# Designing a nanobody against an Arcobacteraceae DNA-binding protein

## The starting design and how it sat

The target was a DNA-binding protein from Arcobacteraceae, and the sequence used may be only one domain of it. The binder was a nanobody, a single antibody domain that reaches its target mainly through three loops, CDR1, CDR2 and CDR3. Both chains are numbered sequentially from their first residue, so binder positions do not follow an antibody numbering scheme.

Target sequence: MNLEEEKREIIEDINKMNTESRLWLNTKELSKYLKVSIPLLESWRAKAFGPAYSNLGKRKIIYLKKDIAEFIIYNKVKNL

Starting nanobody: EVQLVESGGGLVQAGGSLRLSCVASGIIYGLLGVAWYRQPPGNERDWVATIGFSGIKYADSVKGRFTVSRDNAKNTLYLQMNSLEPEDTATYYCWDFFRDIWGQGTLVTVSS

Here is the predicted structure of the unmutated complex.
């Protein structure tokens, strides 16, 4: 499976969280999807370890599904 | 095989500057996420700076004095360290956090 196909499959999986009408997740939704705590996601943002995100002001953070998928794919290669 | 090699450490007087390099060998694709850490003598490793998918971030203790940059053609990351202080004395490591690979470190000693 190539990288673009794997990315699409991850995005489809994210859509199963009743988010298919949007191209992005907020922090709470990403926490649920990745099964990582909100404080850990906040720490990742502070140190640039996590997926790309946008700050829309007034503490509104969004993560594009394509960026979440890219992050997941690249974390799979850390053991090889 | 992927390896990271730091270089550029040495002895420098307070107020001086050094540029550290982190060269990745054995990769076809560039460095996607790298952090700089430092370990002062007798202490734990402390985070210094990261370049990753969400951009570049610095620890408060180095902000404004240190700058991370990338040379894509050479698969090299740099840490430019200015206005060095004795408290910056440490072994500096680069870490490819997606591949979970550390370099061997380069020693920086800042004398007063």
């Amino acid at each position: 499976m190539n990288l673009e196909e794997e990315k699409r499959e991850i995005i489809e999986d994210i859509n199963k969280m009743n988010t298919e009408s949007r191209l992005w997740l907020n922090t709470k939704e990403l926490s649920k999807y990745l099964k990582v705590s909100i404080p850990l996601l906040e720490s990742w943002r502070a140190k640039a370890f996590g997926p790309a995100y946008s700050n829309l002001g007034k503490r509104k953070i969004i993560y594009l599904k394509k960026d979440i998928a890219e992050f997941i794919i690249y974390n799979k290669v850390k053991n090889l | 095989e992927v390896q990271l090699v730091e270089s550029g450490g040495g002895l420098v007087q307070a107020g001086g500057s050094l540029r550290l390099s982190c060269v990745a060998s054995g990769i076809i694709y560039g460095l996607l996420g790298v952090a700089w850490y430092r370990q002062p003598p007798g202490n734990e490793r402390d985070w210094v700076a990261t370049i990753g998918f969400s951009g570049i971030k610095y620890a408060d203790s180095v902000k404004g004095r240190f700058t991370v940059s990338r040379d894509n053609a050479k698969n090299t990351l740099y840490l430019q360290m200015n206005s060095l202080e004795p408290e910056d004395t440490a072994t500096y490591y680069c870490w490819d956090f997606f591949r979970d690979i550390w370099g061997q470190g380069t020693l920086v000693t800042v004398s007063s």

No laboratory measurements entered this work: structures and binding outcomes alike are computational predictions.

In the starting model, the nanobody sat over a largely nonpolar surface centred on the target's Phe49, Phe71 and Tyr74, with Lys47 and Ala48 along one side. From CDR1, the binder's Leu32 lay against the target's Tyr74 and Ala35 against Phe49. In CDR2, Phe53 reached Pro51, Ala52, Glu70, Phe71 and Tyr74, while the side chain of Thr50 hydrogen-bonded to the backbone of Lys47. Ser54 met the target's Tyr53, and Lys57 lay along Ala46, Lys47 and Ala48. From CDR3, Trp95 and Phe97 covered Phe49, and Phe98 covered Phe71, Tyr74 and Asn75. The framework residue Trp47 rested on the target's Lys47.

Each substitution below was made on the incumbent, the best design so far.

## Tryptophan in place of Ser54

Ser54, in CDR2, was a small polar residue resting against the target's Tyr53. The variant put the largest natural side chain there. It scored far below the incumbent, which stayed unchanged. The model could not place the tryptophan variant on the target with confidence, so there were no new contacts to read. A likely reason is size: a site occupied by serine may not have had room for a bulky double ring.

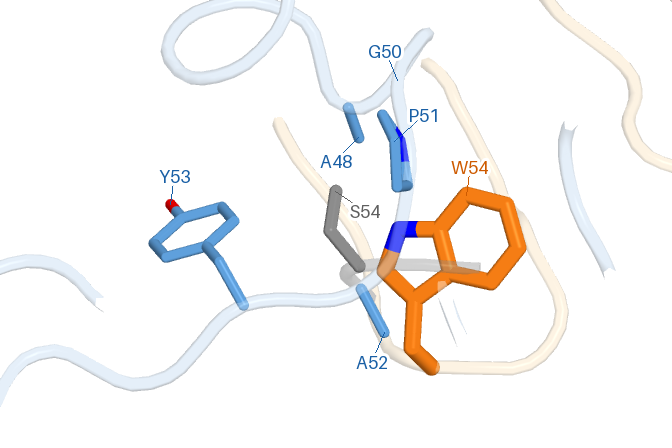
Close-up of tryptophan (orange) in place of the binder's Ser54 (gray), laid onto the earlier design's pose, with the target's Ala48, Gly50, Pro51, Ala52 and Tyr53 in blue. Here and below, any dashes link polar atoms that lie close in one sampled model; the discussion ignores those that don't recur across predictions.

## Lysine in place of Asp100

Asp100 lay near the end of CDR3 and had no steady contact with the target. The substitution reversed its charge from negative to positive. The lysine variant was superior by the score and became the new incumbent. Yet Lys100 made no steady contact either, so the modelled interface does not explain the gain.

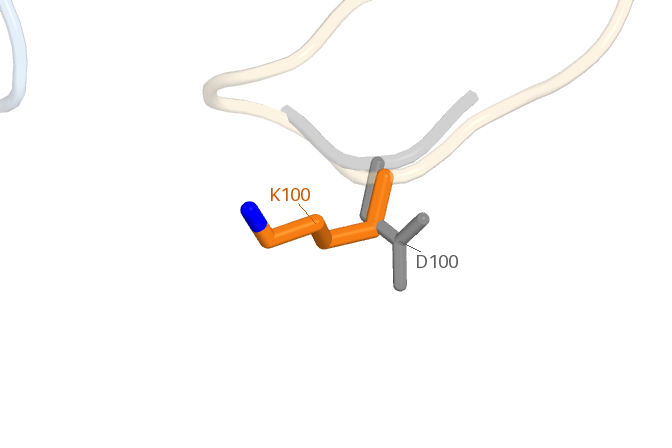
Close-up of lysine in place of the binder's Asp100, with the old binder laid onto the new pose and no target residue close enough to be drawn.

## Tyrosine in place of Phe53

Phe53 was the CDR2 residue reaching deepest into the nonpolar patch, touching the target's Pro51, Glu70, Phe71 and Tyr74. Tyrosine kept the aromatic ring and added a hydroxyl at its tip. This small change was predicted to impair binding severely, and the incumbent kept its phenylalanine. No reliable placement emerged for the variant. Perhaps the added polar group was poorly accommodated among mostly nonpolar neighbors.

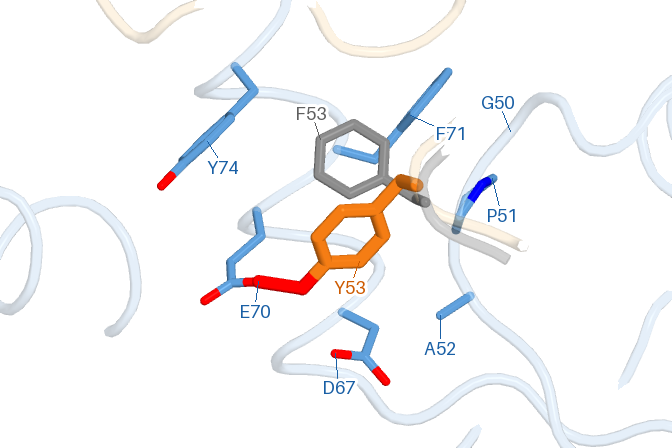
Close-up of tyrosine in place of the binder's Phe53, with the target's Gly50, Pro51, Ala52, Asp67, Glu70, Phe71 and Tyr74.

## Serine in place of Gly52

Gly52, also in CDR2, came only marginally within reach of the target's Ala48. Serine added a short polar side chain. The variant was far inferior by the score, and glycine was retained. Again the model gave no trustworthy pose. Glycine has no side chain and allows backbone shapes that other residues disfavor, so either lost space or lost flexibility could be responsible.

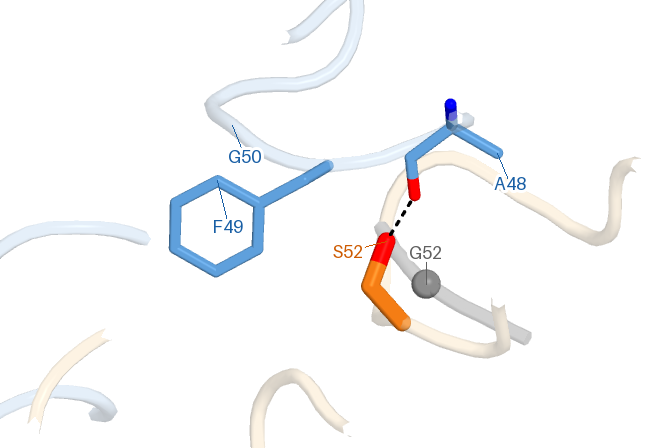
Close-up of serine in place of the binder's Gly52, with the target's Ala48, Phe49 and Gly50.

## Leucine in place of Phe53

This substitution returned to Phe53, still in contact with the target's Pro51, Glu70, Phe71 and Tyr74. Leucine is nonpolar too, but smaller and without a ring. Predicted binding was stronger, and leucine was carried forward in the new incumbent. Leu53 kept the contacts with Phe71 and Tyr74 while giving up those with Pro51 and Glu70. The result suggests that a compact nonpolar side chain suited this spot, even with fewer contacts.

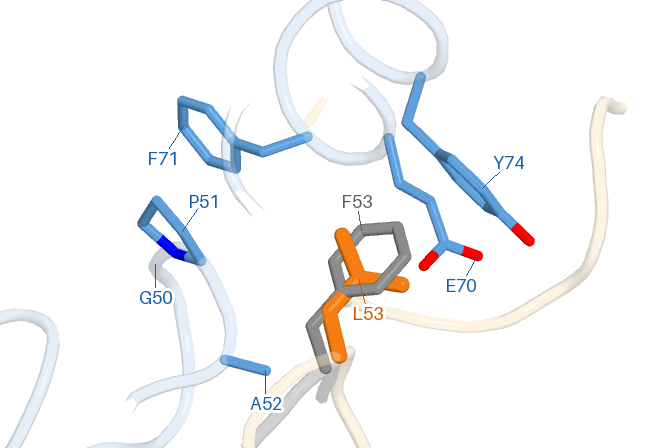
Close-up of leucine in place of the binder's Phe53, with the target's Gly50, Pro51, Ala52, Glu70, Phe71 and Tyr74.

## Glutamate in place of Gly52

At Gly52, with its slight contact to the target's Ala48, the next variant introduced a longer, negatively charged side chain. It was predicted to weaken binding greatly, so the incumbent stood. No dependable pose was found, despite the target's positively charged Lys47 next to Ala48 in sequence. As with serine, the probable problem was the loss of glycine itself.

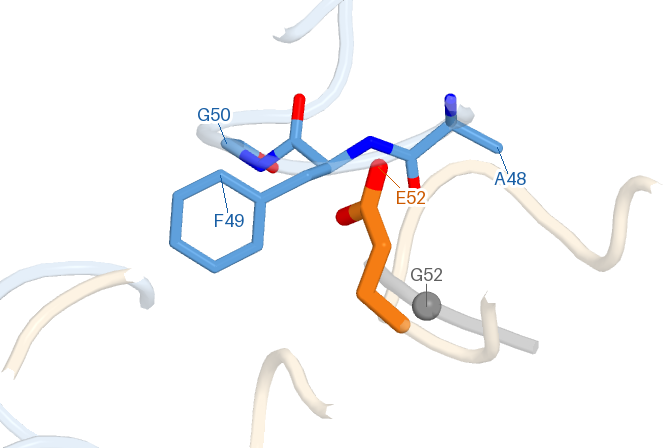
Close-up of glutamate in place of the binder's Gly52, with the target's Ala48, Phe49 and Gly50.

## Arginine in place of Tyr29

Tyr29, in CDR1, lay against the target's Leu3 and Val77. Arginine exchanged its aromatic ring for a long, positively charged chain. Predicted binding was essentially unchanged, and the incumbent retained tyrosine. Arg29 still touched Leu3 and Val77, added Tyr74, and its backbone hydrogen-bonded to Tyr74. These extra contacts brought no predicted benefit, which hints that this edge of the interface carried little weight.

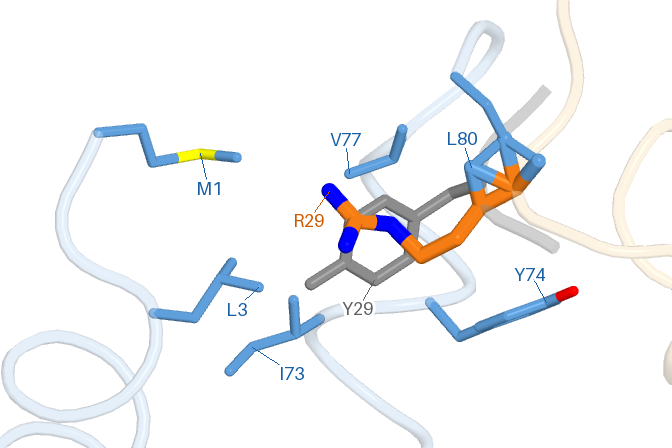
Close-up of arginine in place of the binder's Tyr29, with the target's Met1, Leu3, Ile73, Tyr74, Val77 and Leu80.

## Leucine in place of Phe98

Phe98, in CDR3, covered the target's Phe71, Tyr74 and Asn75. Leucine kept the nonpolar character but removed the ring. The variant scored far below the incumbent, which kept Phe98. The binder shifted in the model: Leu98 now met Phe49, Asn75 and Val77, and Ala35 and Thr50 lost their contacts with Phe49. Lys57 left Lys47 but gained a side-chain hydrogen bond to the backbone of Arg45, while Tyr29 reached Lys76 and Phe97 reached Lys47. Leucine probably could not replace the aromatic contact with Phe71 and Tyr74.

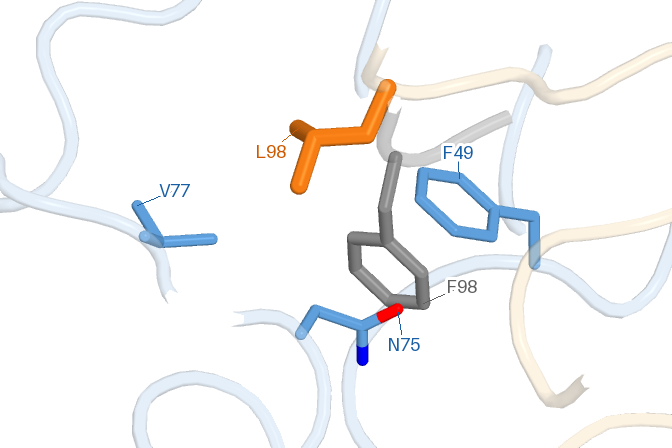
Close-up of leucine in place of the binder's Phe98, with the old binder laid onto the new pose and the target's Phe49, Asn75 and Val77.

## Glycine in place of Ile27

Ile27, at the start of CDR1, made only a glancing contact with the target's Leu80. Glycine removed its side chain altogether. The score barely distinguished the variant from the incumbent, and isoleucine stayed. Gly27 kept the same marginal contact, consistent with a side chain that had contributed little.

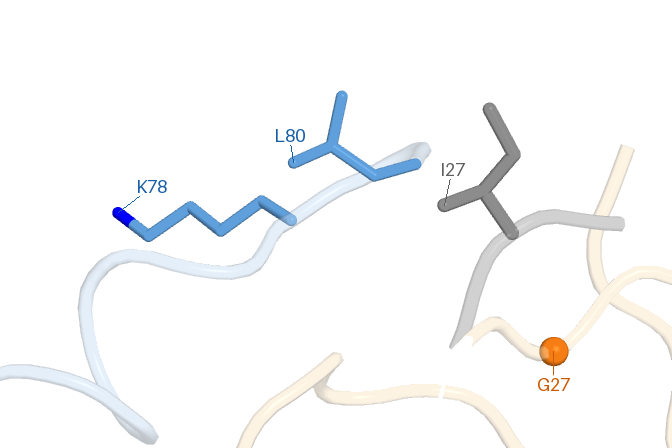
Close-up of glycine in place of the binder's Ile27, with the target's Lys78 and Leu80.

## Serine in place of Tyr29

Here Tyr29, which touched the target's Leu3 and Val77, gave way to a small polar residue. The variant scored level with the incumbent, which was left as it was. Ser29 had only a faint contact with Tyr74. Losing most of the side chain at no predicted cost suggests that the tyrosine's contacts were dispensable.

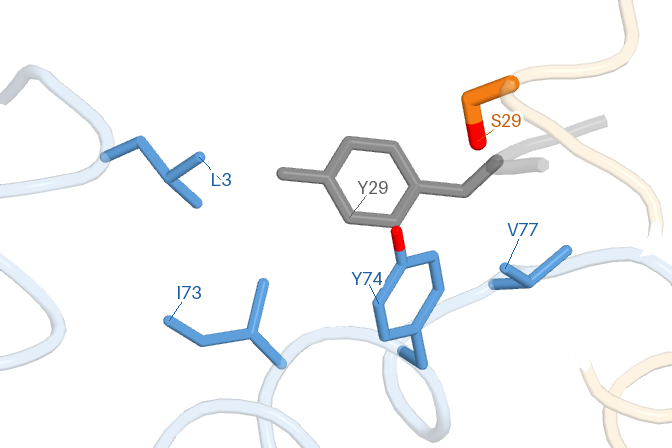
Close-up of serine in place of the binder's Tyr29, with the target's Leu3, Ile73, Tyr74 and Val77.

## Phenylalanine in place of Tyr29

Phenylalanine kept the ring of Tyr29, which rested on the target's Leu3 and Val77, and removed only the hydroxyl. Predicted binding was again about the same, so tyrosine remained. Phe29 touched Tyr74 and Val77 instead. The hydroxyl, it seems, had not been important.

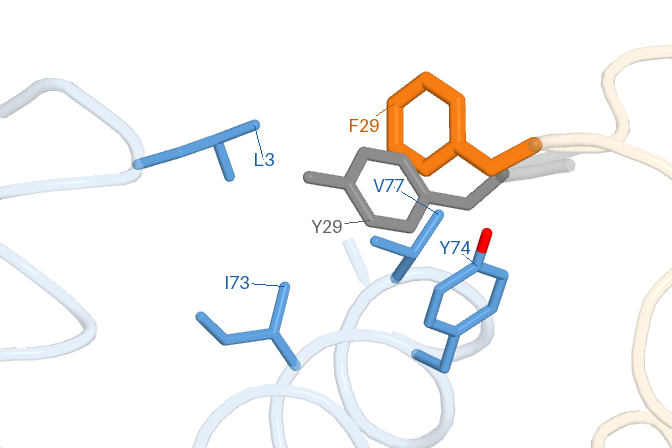
Close-up of phenylalanine in place of the binder's Tyr29, with the target's Leu3, Ile73, Tyr74 and Val77.

## Valine in place of Thr50

Thr50, in CDR2, touched the target's Lys47, Ala48 and Phe49, and its side chain hydrogen-bonded to the backbone of Lys47. Valine is close to threonine in shape but has no hydroxyl. The substitution was predicted to impair binding badly, and threonine was kept. The model no longer settled on a confident arrangement. Loss of the side-chain hydrogen bond is the most likely reason, since size changed so little.

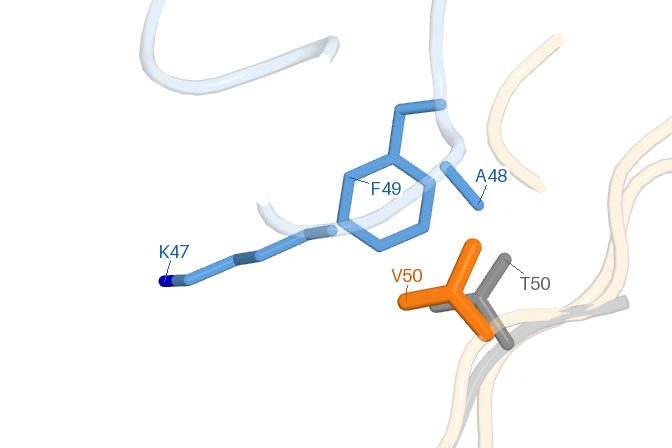
Close-up of valine in place of the binder's Thr50, laid onto the earlier design's pose, with the target's Lys47, Ala48 and Phe49.

## Tryptophan in place of Ile27

Ile27 still only grazed the target's Leu80 when tryptophan, far larger and aromatic, was tried there. The variant and the incumbent were nearly indistinguishable by the score, and isoleucine stayed. Trp27 found no steady target contact, so its extra surface was probably not used in binding.

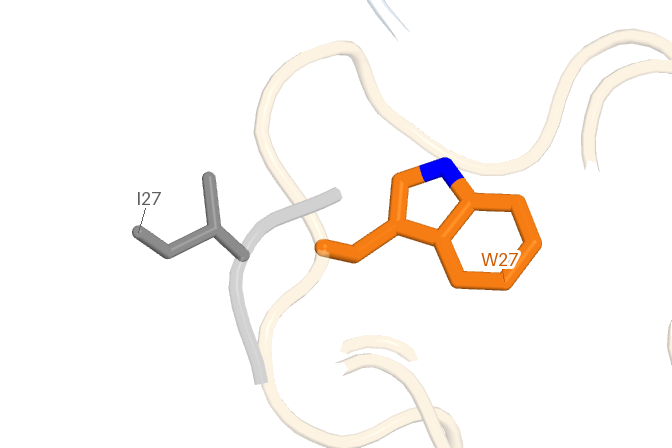
Close-up of tryptophan in place of the binder's Ile27, with the old binder laid onto the new pose and no target residue close enough to be drawn.

## Proline in place of Gly55

Gly55, in CDR2, lightly touched the target's Ala48. Proline replaced the most flexible residue with the most rigid. The variant was far inferior by the score, and the incumbent was unchanged. No pose could be trusted. Proline's restricted backbone may not have suited the loop.

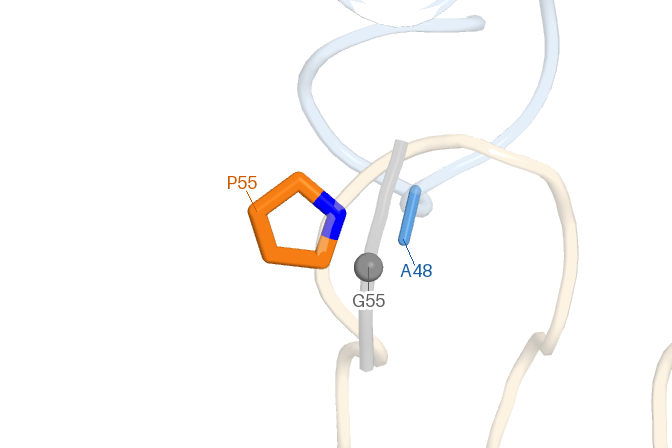
Close-up of proline in place of the binder's Gly55, with the target's Ala48.

## Threonine in place of Ile28, with valine in place of Leu32

Two CDR1 substitutions were made together. Ile28 had no steady target contact, while Leu32 lay against the target's Tyr74. The paired variant scored above the incumbent, and both changes were carried forward. Thr28 now lay against Leu80 and hydrogen-bonded to its backbone through both its own backbone and its side chain; Val32 kept the contact with Tyr74. The new polar contacts may have helped, but the two substitutions were never separated, so neither can claim the gain.

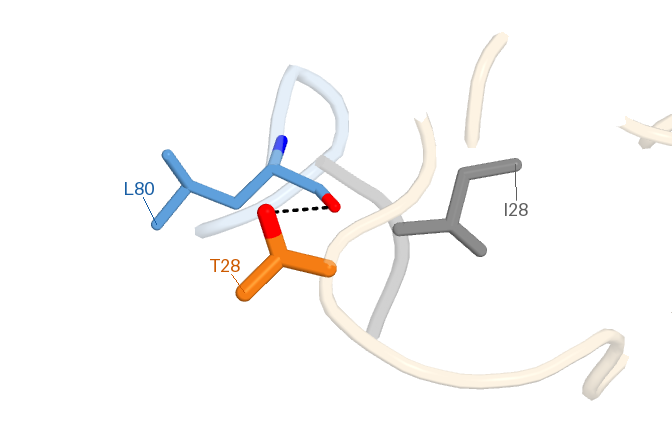
Close-up of threonine in place of the binder's Ile28, with the target's Leu80.

## Asparagine in place of Tyr29

In the new incumbent, Tyr29 touched the target's Tyr74, Val77 and Leu80. Asparagine offered a smaller, polar side chain. Predicted binding hardly moved, and tyrosine stayed. Asn29 made no steady contact, and neighboring Thr28 lost its backbone-to-backbone hydrogen bond with Leu80. That these losses went unpenalized again suggests a tolerant position.

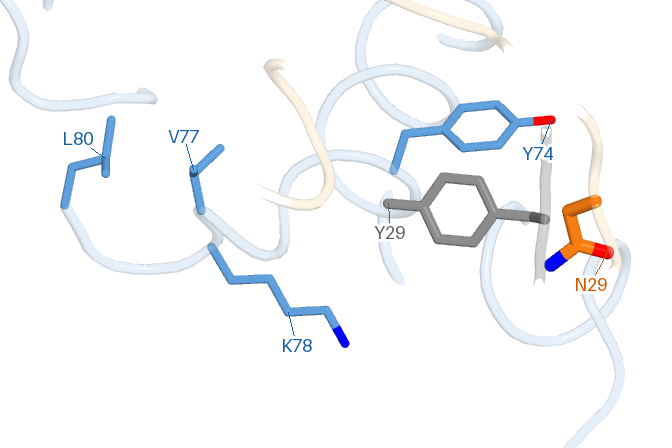
Close-up of asparagine in place of the binder's Tyr29, with the target's Tyr74, Val77, Lys78 and Leu80.

## Glutamate in place of Thr50

Thr50 still hydrogen-bonded to the backbone of the target's Lys47 and touched Lys47, Ala48 and Phe49. Glutamate is longer and negatively charged. It was predicted to weaken binding severely, and the incumbent kept threonine. No confident pose remained, even with a positively charged lysine nearby. Its greater size may have been the obstacle at this close contact.

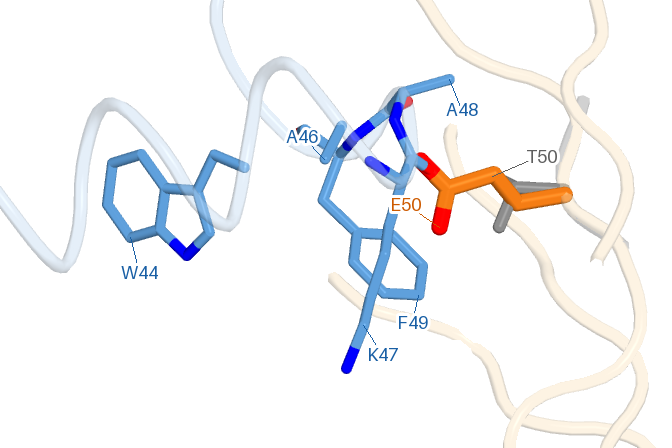
Close-up of glutamate in place of the binder's Thr50, laid onto the earlier design's pose, with the target's Trp44, Ala46, Lys47, Ala48 and Phe49.

## Tyrosine in place of Arg99

Arg99, in CDR3, lay along the target's Lys78. Tyrosine exchanged a long, charged chain for an aromatic ring. The variant was far inferior by the score, and arginine was retained. The model lost its confident placement. The contacts do not explain why: arginine and lysine carry like charges, so simple attraction between them cannot be the answer.

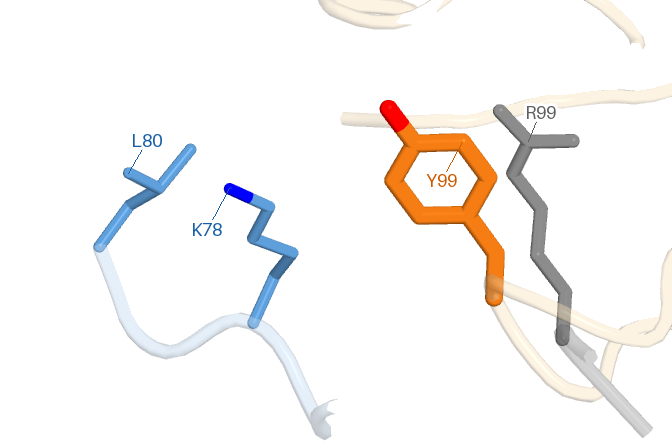
Close-up of tyrosine in place of the binder's Arg99, with the target's Lys78 and Leu80.

## The final design

The best design was the incumbent carrying threonine at 28, valine at 32, leucine at 53 and lysine at 100. It scored far above the starting design, though the model had only moderate confidence in its interface.

Final nanobody: EVQLVESGGGLVQAGGSLRLSCVASGITYGLVGVAWYRQPPGNERDWVATIGLSGIKYADSVKGRFTVSRDNAKNTLYLQMNSLEPEDTATYYCWDFFRKIWGQGTLVTVSS

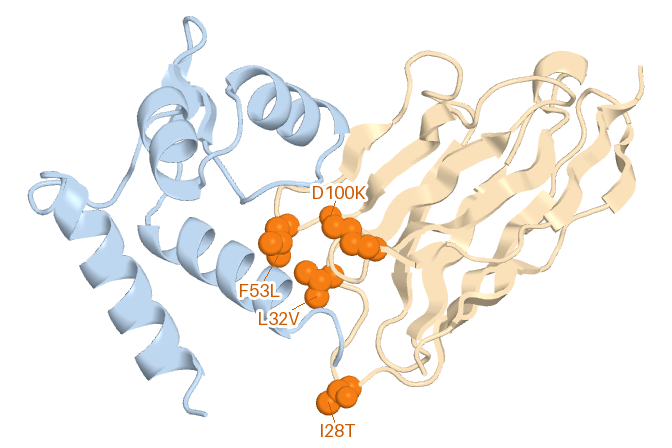
The whole final complex, with the target in pale blue, the binder in pale orange, and the side chains that differ from the start as orange spheres.

## What this target wants from a binder

The predictions favor a nonpolar centre with a few well-placed polar contacts. Around the target's Phe49, Phe71 and Tyr74, they favor keeping phenylalanine at binder position 98 rather than leucine, and compact leucine at 53 rather than phenylalanine or, especially, tyrosine. In the final model, Ala35, Trp95 and Phe97 also covered Phe49, but they were never varied.

At position 50, the predictions favor threonine, which is small and can hydrogen-bond to the backbone of the target's Lys47; valine lacked the hydroxyl and glutamate was larger and charged. Glycine is favored at 52 and 55, where every replacement tried fared far worse, and a small residue at 54, where only tryptophan was tested. Arginine is favored over tyrosine at 99, for reasons the contacts leave open.

Threonine at 28 with valine at 32 is favored as a pair, their separate shares unknown. Lysine is favored over aspartate at 100, also without a visible cause. Positions 27 and 29 tolerated very different side chains, so they offer freedom but little predicted gain. Above all, the predictions warn against adding bulk or stiffness to CDR2, and against assuming that more contacts mean stronger binding.